Minibinder design against a pyrrolo-quinoline quinone repeat protein

The target is a pyrrolo-quinoline quinone repeat domain-containing protein from Alphaproteobacteria, possibly just one domain of it.

Target sequence: MMRKSAIVLTGMMVALGGCAKHDPILPGTRSAIFATSAPVALNQTITDLPAAAVTVDADANCPYTQDASNVIKNGDRKIFSGFPTPNSVRSDMKPVCSGKYVYAGLTTGEVIKVDTKTRNIAWIADVFRPSNMTGGASVVDIVAPIMLHNGTVYAGGLGDAFCAINATSGVKKWCAYIGTAHPFVITDTAAFVVGTDDNLYAVRMRDGAIYWRAAVDAQSAPTYADGTITVGRQKFDAATGQTK

Starting 70-residue minibinder: MEYRIVRVKVEDNSVEAEVPEDAKVFVHIRLLEGKDGTRYADVFIYVQFPDGDAAKFVKFARFKLRPASS

The site spans the target's Lys78 to Pro84 and Arg119 to Thr134, along with Thr108, Glu110 and part of its N-terminal segment. All structures and binding outcomes here are predicted, not measured. Each round makes replacements in the binder, starting from the best design so far and compared with it.

1. In the computational screen, Ile29 to Phe, Arg30 to Lys and Phe60 to Tyr are together predicted to weaken binding. Phe29 loses the isoleucine's contact with target Met12 and only grazes Thr10 and Asp126. Lys30 keeps the arginine's salt bridge to target Glu110 and hydrogen bond to the Thr108 backbone, and Tyr60 still meets target Phe83. Position 29 changes most, but no single replacement can be blamed. The starting design stays.

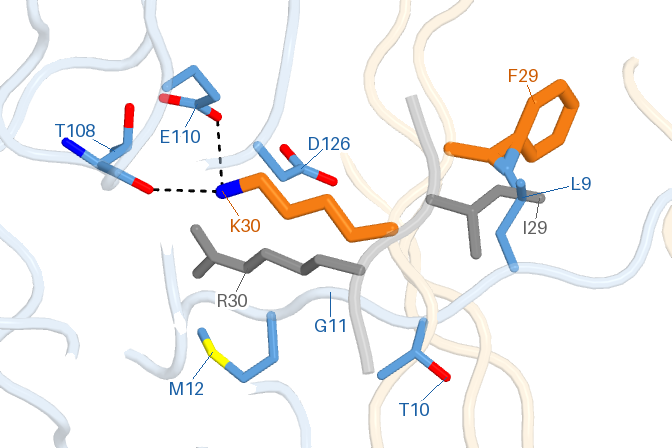
Arg30 to Lys and Ile29 to Phe near target Met12, Thr108, Glu110 and Asp126, with old side chains gray, new ones orange and target residues blue. Throughout, dashed lines are the polar contacts of just the one model drawn; only those that persist from model to model count as bonds in the text.

2. The variant with Lys35 to Glu, Ala55 to Arg and Lys56 to Met is classed as affinity-reducing by prediction. Arg55 gains a hydrogen bond to target Asn120 but loses the backbone bond to Ile79. Met56 settles against target Ser81, while Glu35 draws away from target Thr134. Binder Glu33 also loses its backbone bond to target Pro130. The lost backbone pairing may outweigh the gains, and the set is dropped.

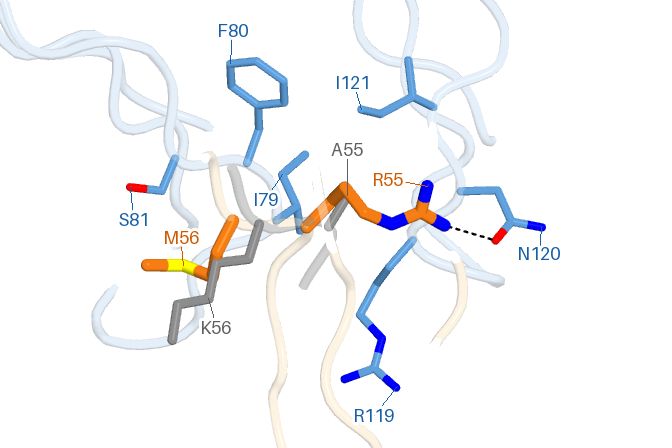
Ala55 to Arg and Lys56 to Met beside target Ile79, Ser81, Asn120 and Ile121.

3. With Phe44 to Val, predicted binding goes up. Both side chains, on the binder's fourth strand, touch target Phe83, but the binder sits differently. Its Lys24 now hydrogen-bonds to target Asn120 and its Gln48 to the Thr118 backbone, while some contacts around target Ile79 and Ile121 go. Removing the bulky ring may allow a better overall fit. Val44 is carried forward.

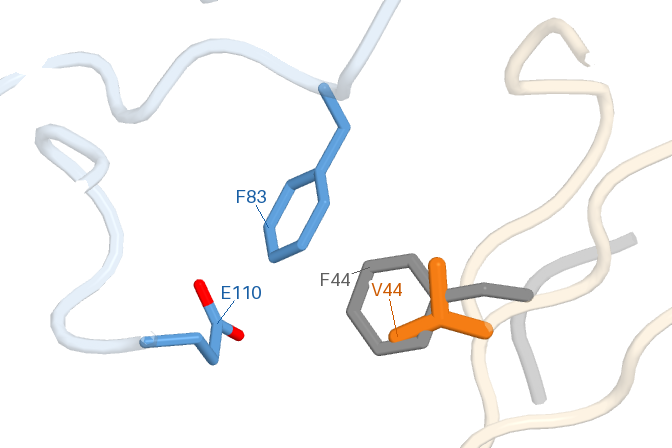
Phe44 to Val near target Phe83 and Glu110.

4. The likely effect of Asp53 to Gly is that binding gets much weaker. This loop aspartate forms a salt bridge with target Arg119, which glycine cannot make, and the hydrogen bonds gained in round 3 disappear too. The lost charge pair is a plausible cause, perhaps compounded by a floppier loop. Asp53 stays.

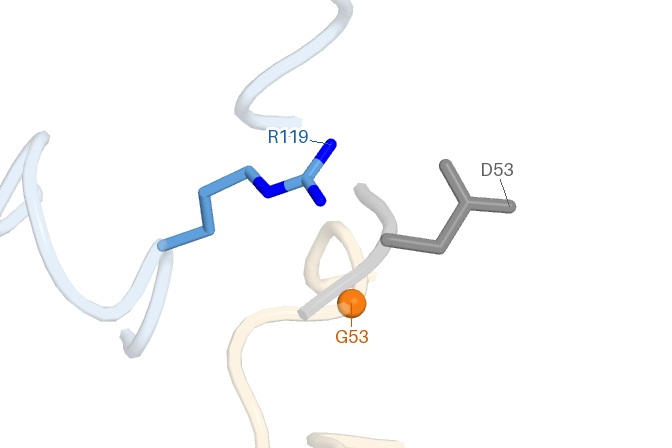
Asp53 to Gly beside target Arg119.

5. Introduced into the best design so far, Val10 to Ala, Leu32 to Val and Tyr46 to Val produce no net change in predicted binding. Position 10 is marginal to the interface, and Val32 keeps the leucine's contacts with target Phe128 and Met133. Val46 gives up most of the tyrosine's reach across target Phe80, Ile121 and Ile124. New backbone bonds from binder Glu33 to target Asn132 and Met133 may compensate. The set is not kept.

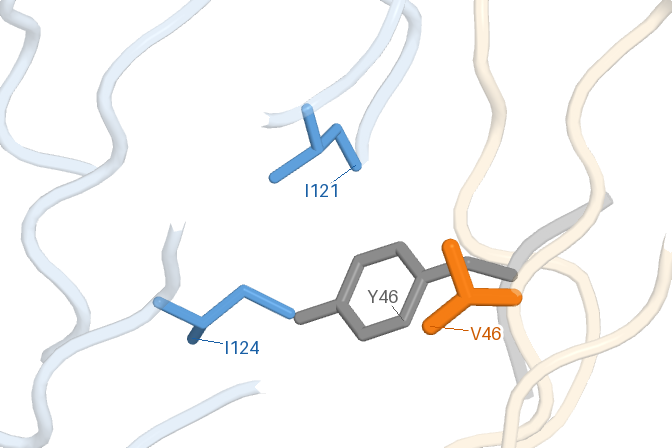
Tyr46 to Val near target Ile121 and Ile124, with the old binder overlaid on the new pose.

6. Next come Leu31 to Tyr, Ala54 to Pro and Ala55 to Phe, and predicted affinity improves. In the binder loop, Pro54 adds target Arg119 to its contacts with Lys78 and Ile79. Phe55 keeps the backbone bond to target Ser81 and covers Asn120 as well as Ile121. Tyr31, like the leucine, only skims the target. A stiffer loop that buries more surface could explain the gain, though the replacements are not separated. All three are carried forward.

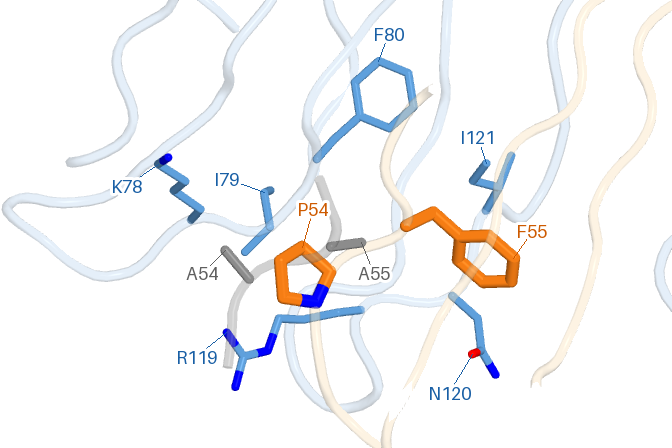
Ala55 to Phe and Ala54 to Pro among target Lys78, Ile79, Arg119, Asn120 and Ile121.

7. Tyr31 to Leu, Val44 to Phe and Phe55 to Ala are predicted in the screen to weaken binding greatly. Position 31 stays peripheral and Phe44 presses more closely on target Phe83, but Ala55 no longer covers target Asn120. Binder Gln48 trades its hydrogen bonds to target Thr118 and Asn120 for one to Ile121. This variant is the starting design plus Pro54, so the proline alone seems unable to sustain the gains. It is discarded.

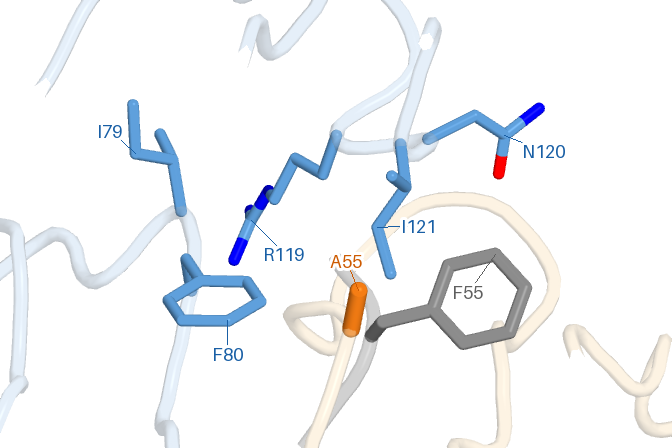
Phe55 to Ala near target Asn120 and Ile121.

8. Prediction classes the variant with Ile5 to Thr, Val44 to Met and Phe57 to Ala as affinity-enhancing. Thr5 loses the isoleucine's backbone pairing with target Ser5 and Ile7. Met44 reaches target Phe83, which the valine by now only brushes. Ala57, on the fifth strand, gives up target Pro84 but keeps Gly82, Phe83 and the backbone bond to Ser81. Binder Tyr46 also gains target Phe83, and binder Arg30 adds a salt bridge to target Asp126. Repacking around Phe83 may be responsible, and all three are carried forward.

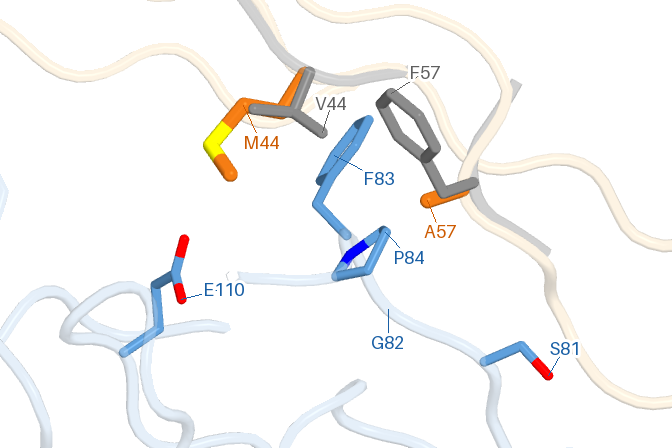
Phe57 to Ala and Val44 to Met around target Ser81, Gly82, Phe83 and Pro84.

9. With Gly34 to Ala, predicted binding stays put. Either residue, late in the binder's third strand, makes only glancing contact near target Met133. The added methyl group appears to find little to do, and Gly34 stays.

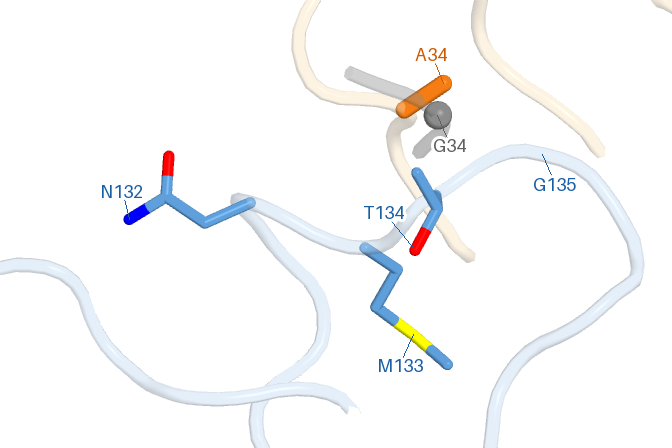
Gly34 to Ala near target Asn132, Met133 and Thr134.

10. The likely effect of Glu21 to Lys, Gly34 to Ala and Ala68 to Leu is that binding gets neither stronger nor weaker. Loop positions 21 and 68 have no lasting contact with the target before or after, and Ala34 again just brushes it. None is kept.

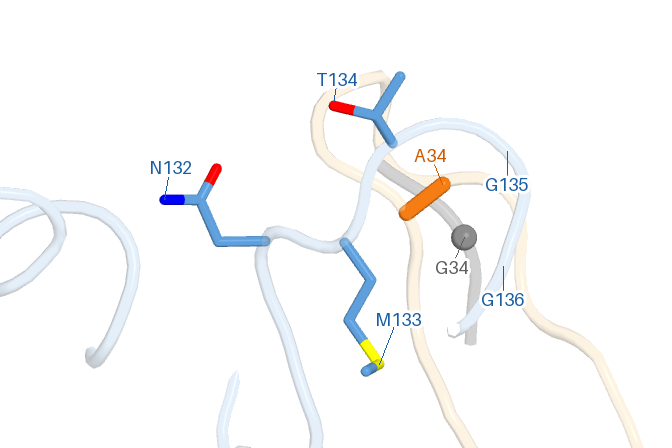
Gly34 to Ala alongside target Asn132 to Gly136.

11. Made in the best design so far, Arg4 to Val, Arg7 to Lys and Met44 to Leu bring no net change in computed binding. Position 4 stays clear of the target, and Lys7 loses the arginine's backbone bond to target Ile7. Leu44 meets target Phe83 as methionine does, suggesting that either aliphatic side chain can serve. The set is not adopted.

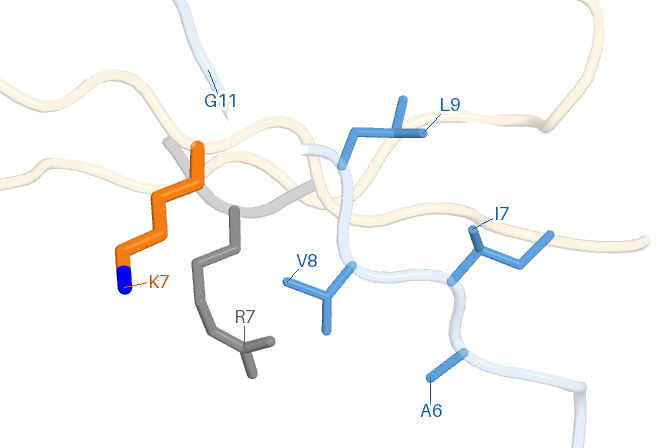
Arg7 to Lys near target Ile7, Val8 and Leu9.

12. The next replacement is Glu2 to Val, and predicted affinity is maintained. Neither residue at the binder's N-terminal end engages the target consistently, which probably explains why removing the charge matters little. Glu2 stays.

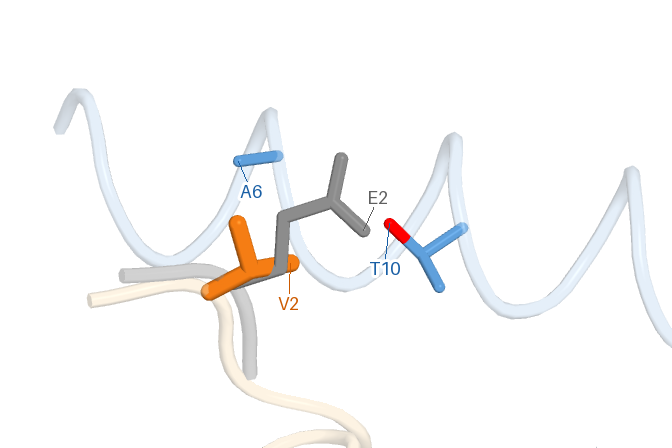
Glu2 to Val with target Ala6 and Thr10, the old binder overlaid on the new pose.

13. In the screen, Ala57 to Val is predicted to weaken binding sharply. Valine keeps the same contacts with target Ser81, Gly82 and Phe83, but the binder moves. Its Met44 and Tyr46 lose target Phe83, and its Gln48 loses the hydrogen bond to target Asn120. Size alone is an unlikely cause, since phenylalanine occupies this position in earlier designs. Valine's branching close to the backbone may be what fits poorly. Ala57 stays.

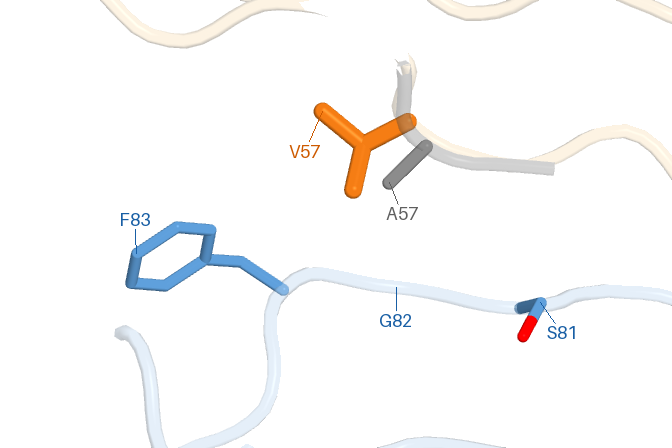
Ala57 to Val at target Ser81, Gly82 and Phe83, with the old binder overlaid on the new pose.

14. The variant with Arg30 to Tyr, Gly34 to Ser and Lys35 to Ser is classed as strongly affinity-reducing by prediction. Tyr30 still lies against target Asp126 and Phe128, but the salt bridges to Glu110 and Asp126 and the bond to the Thr108 backbone are gone. Both serines only graze target Thr134, and position 35 loses Asn132. Removing a positive charge from this acidic patch is the likeliest cause, though it is not tested alone. The set is dropped.

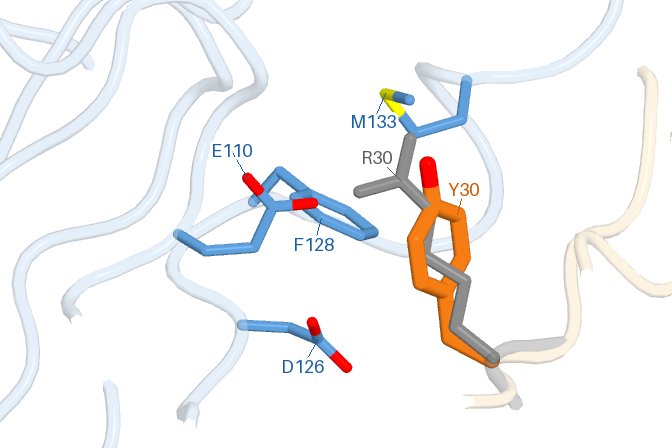
Arg30 to Tyr near target Glu110, Asp126 and Phe128, with the old binder overlaid on the new pose.

15. With Phe55 to Ile, Lys56 to Tyr and Lys59 to Ile, predicted binding goes down. Ile55 leaves the interface, losing target Asn120, Ile121 and the backbone bond to Ser81. Tyr56 adds target Ile79 and a hydrogen bond to the Arg119 backbone, and Ile59 finds target Ile7. However, binder Asp53 loses its salt bridge to target Arg119, so the new contacts seem to come at the expense of the loop's seating. None is kept.

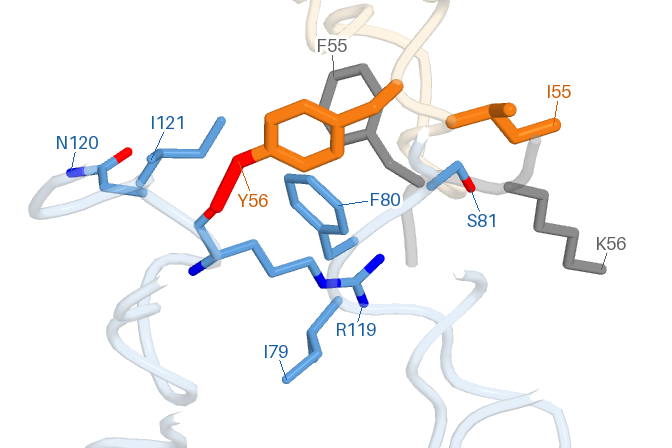
Phe55 to Ile and Lys56 to Tyr near target Ile79, Ser81, Arg119 and Ile121.

16. The likely effect of Ala57 to Gly is that binding stays about as strong. Glycine loses the contacts with target Gly82 and Phe83 but keeps the backbone bond to Ser81, while new contacts appear between the two chains' N-terminal segments. A side chain seems dispensable here, but with no gain Ala57 stays.

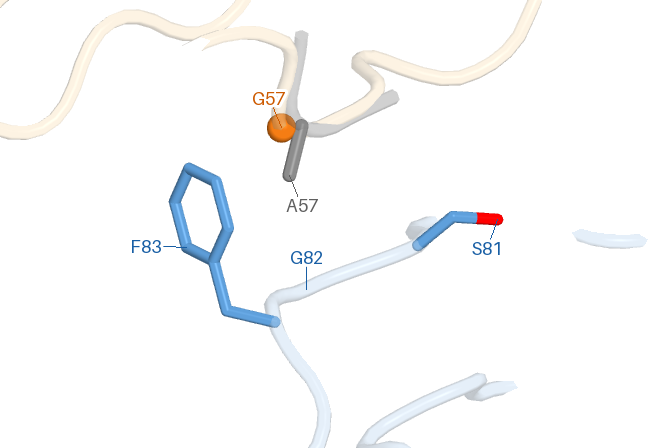
Ala57 to Gly beside target Ser81, Gly82 and Phe83.

17. Introduced together, Arg4 to Ser, Glu18 to Leu and Lys35 to Asn produce no net change in predicted binding. Ser4 brushes the target's N-terminal segment, and Leu18 picks up target Arg3. Asn35 gives up the lysine's contact with target Asn132 and only skims Met133 and Thr134. These exchanges at the rim appear to count for little, and the set is not kept.

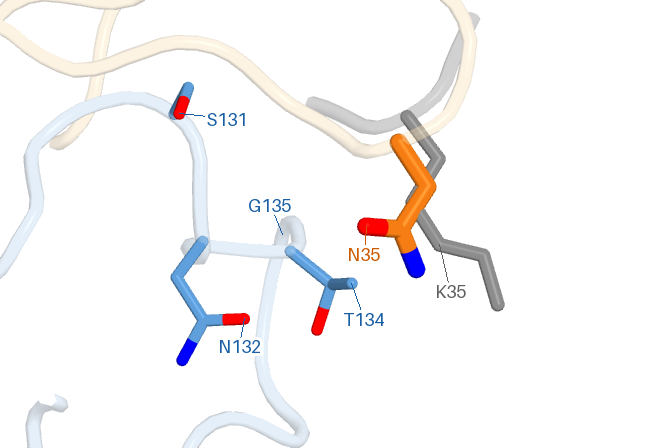
Lys35 to Asn near target Asn132 and Thr134.

The best design overall comes from round 8. It differs from the start by Ile5 to Thr, Leu31 to Tyr, Phe44 to Met, Ala54 to Pro, Ala55 to Phe and Phe57 to Ala. Its predicted binding is far better than the starting design's, and its interface is modelled with confidence.

Final sequence: MEYRTVRVKVEDNSVEAEVPEDAKVFVHIRYLEGKDGTRYADVMIYVQFPDGDPFKAVKFARFKLRPASS

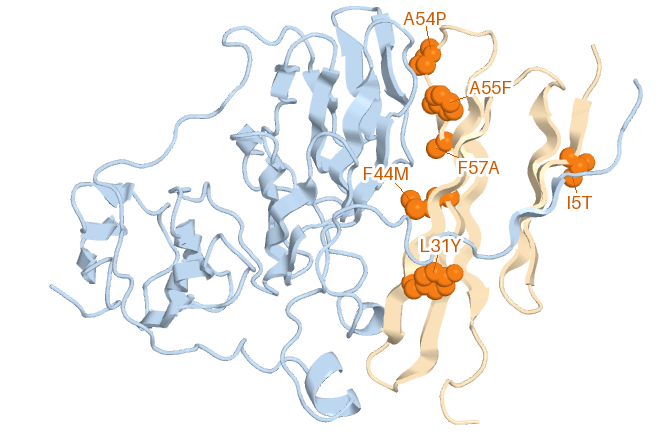
The whole final complex, with the target pale blue, the binder pale orange and side chains that differ from the start as orange spheres.

The predictions favor a binder that pairs charges at two places: Asp53 against target Arg119, and Arg30 against target Glu110 and Asp126. The case for Asp53 is firmer because it is tested alone. They also favor Pro54 and Phe55 together over target Lys78, Ile79 and Arg119 to Ile121, with the backbone at binder positions 55 and 57 bonded to target Ser81. Against target Phe83, they prefer an aliphatic residue at 44 (Met, Leu or Val) and Ala or Gly at 57.

Binder Phe26 and His28 also carry the modelled interface around target Ile124, as do Gln48 near target Asn120 and the Glu33 backbone along target Pro130 to Met133, but none is varied. Binder positions 2, 4, 18, 21, 34 and 68 look tolerant of the replacements tried. The predictions argue against Gly at 53, Val at 57 and Phe at 44. Less certainly, since these are tested only in combination, they also argue against an uncharged residue at 30 and against exchanging Phe55 for Ala or Ile.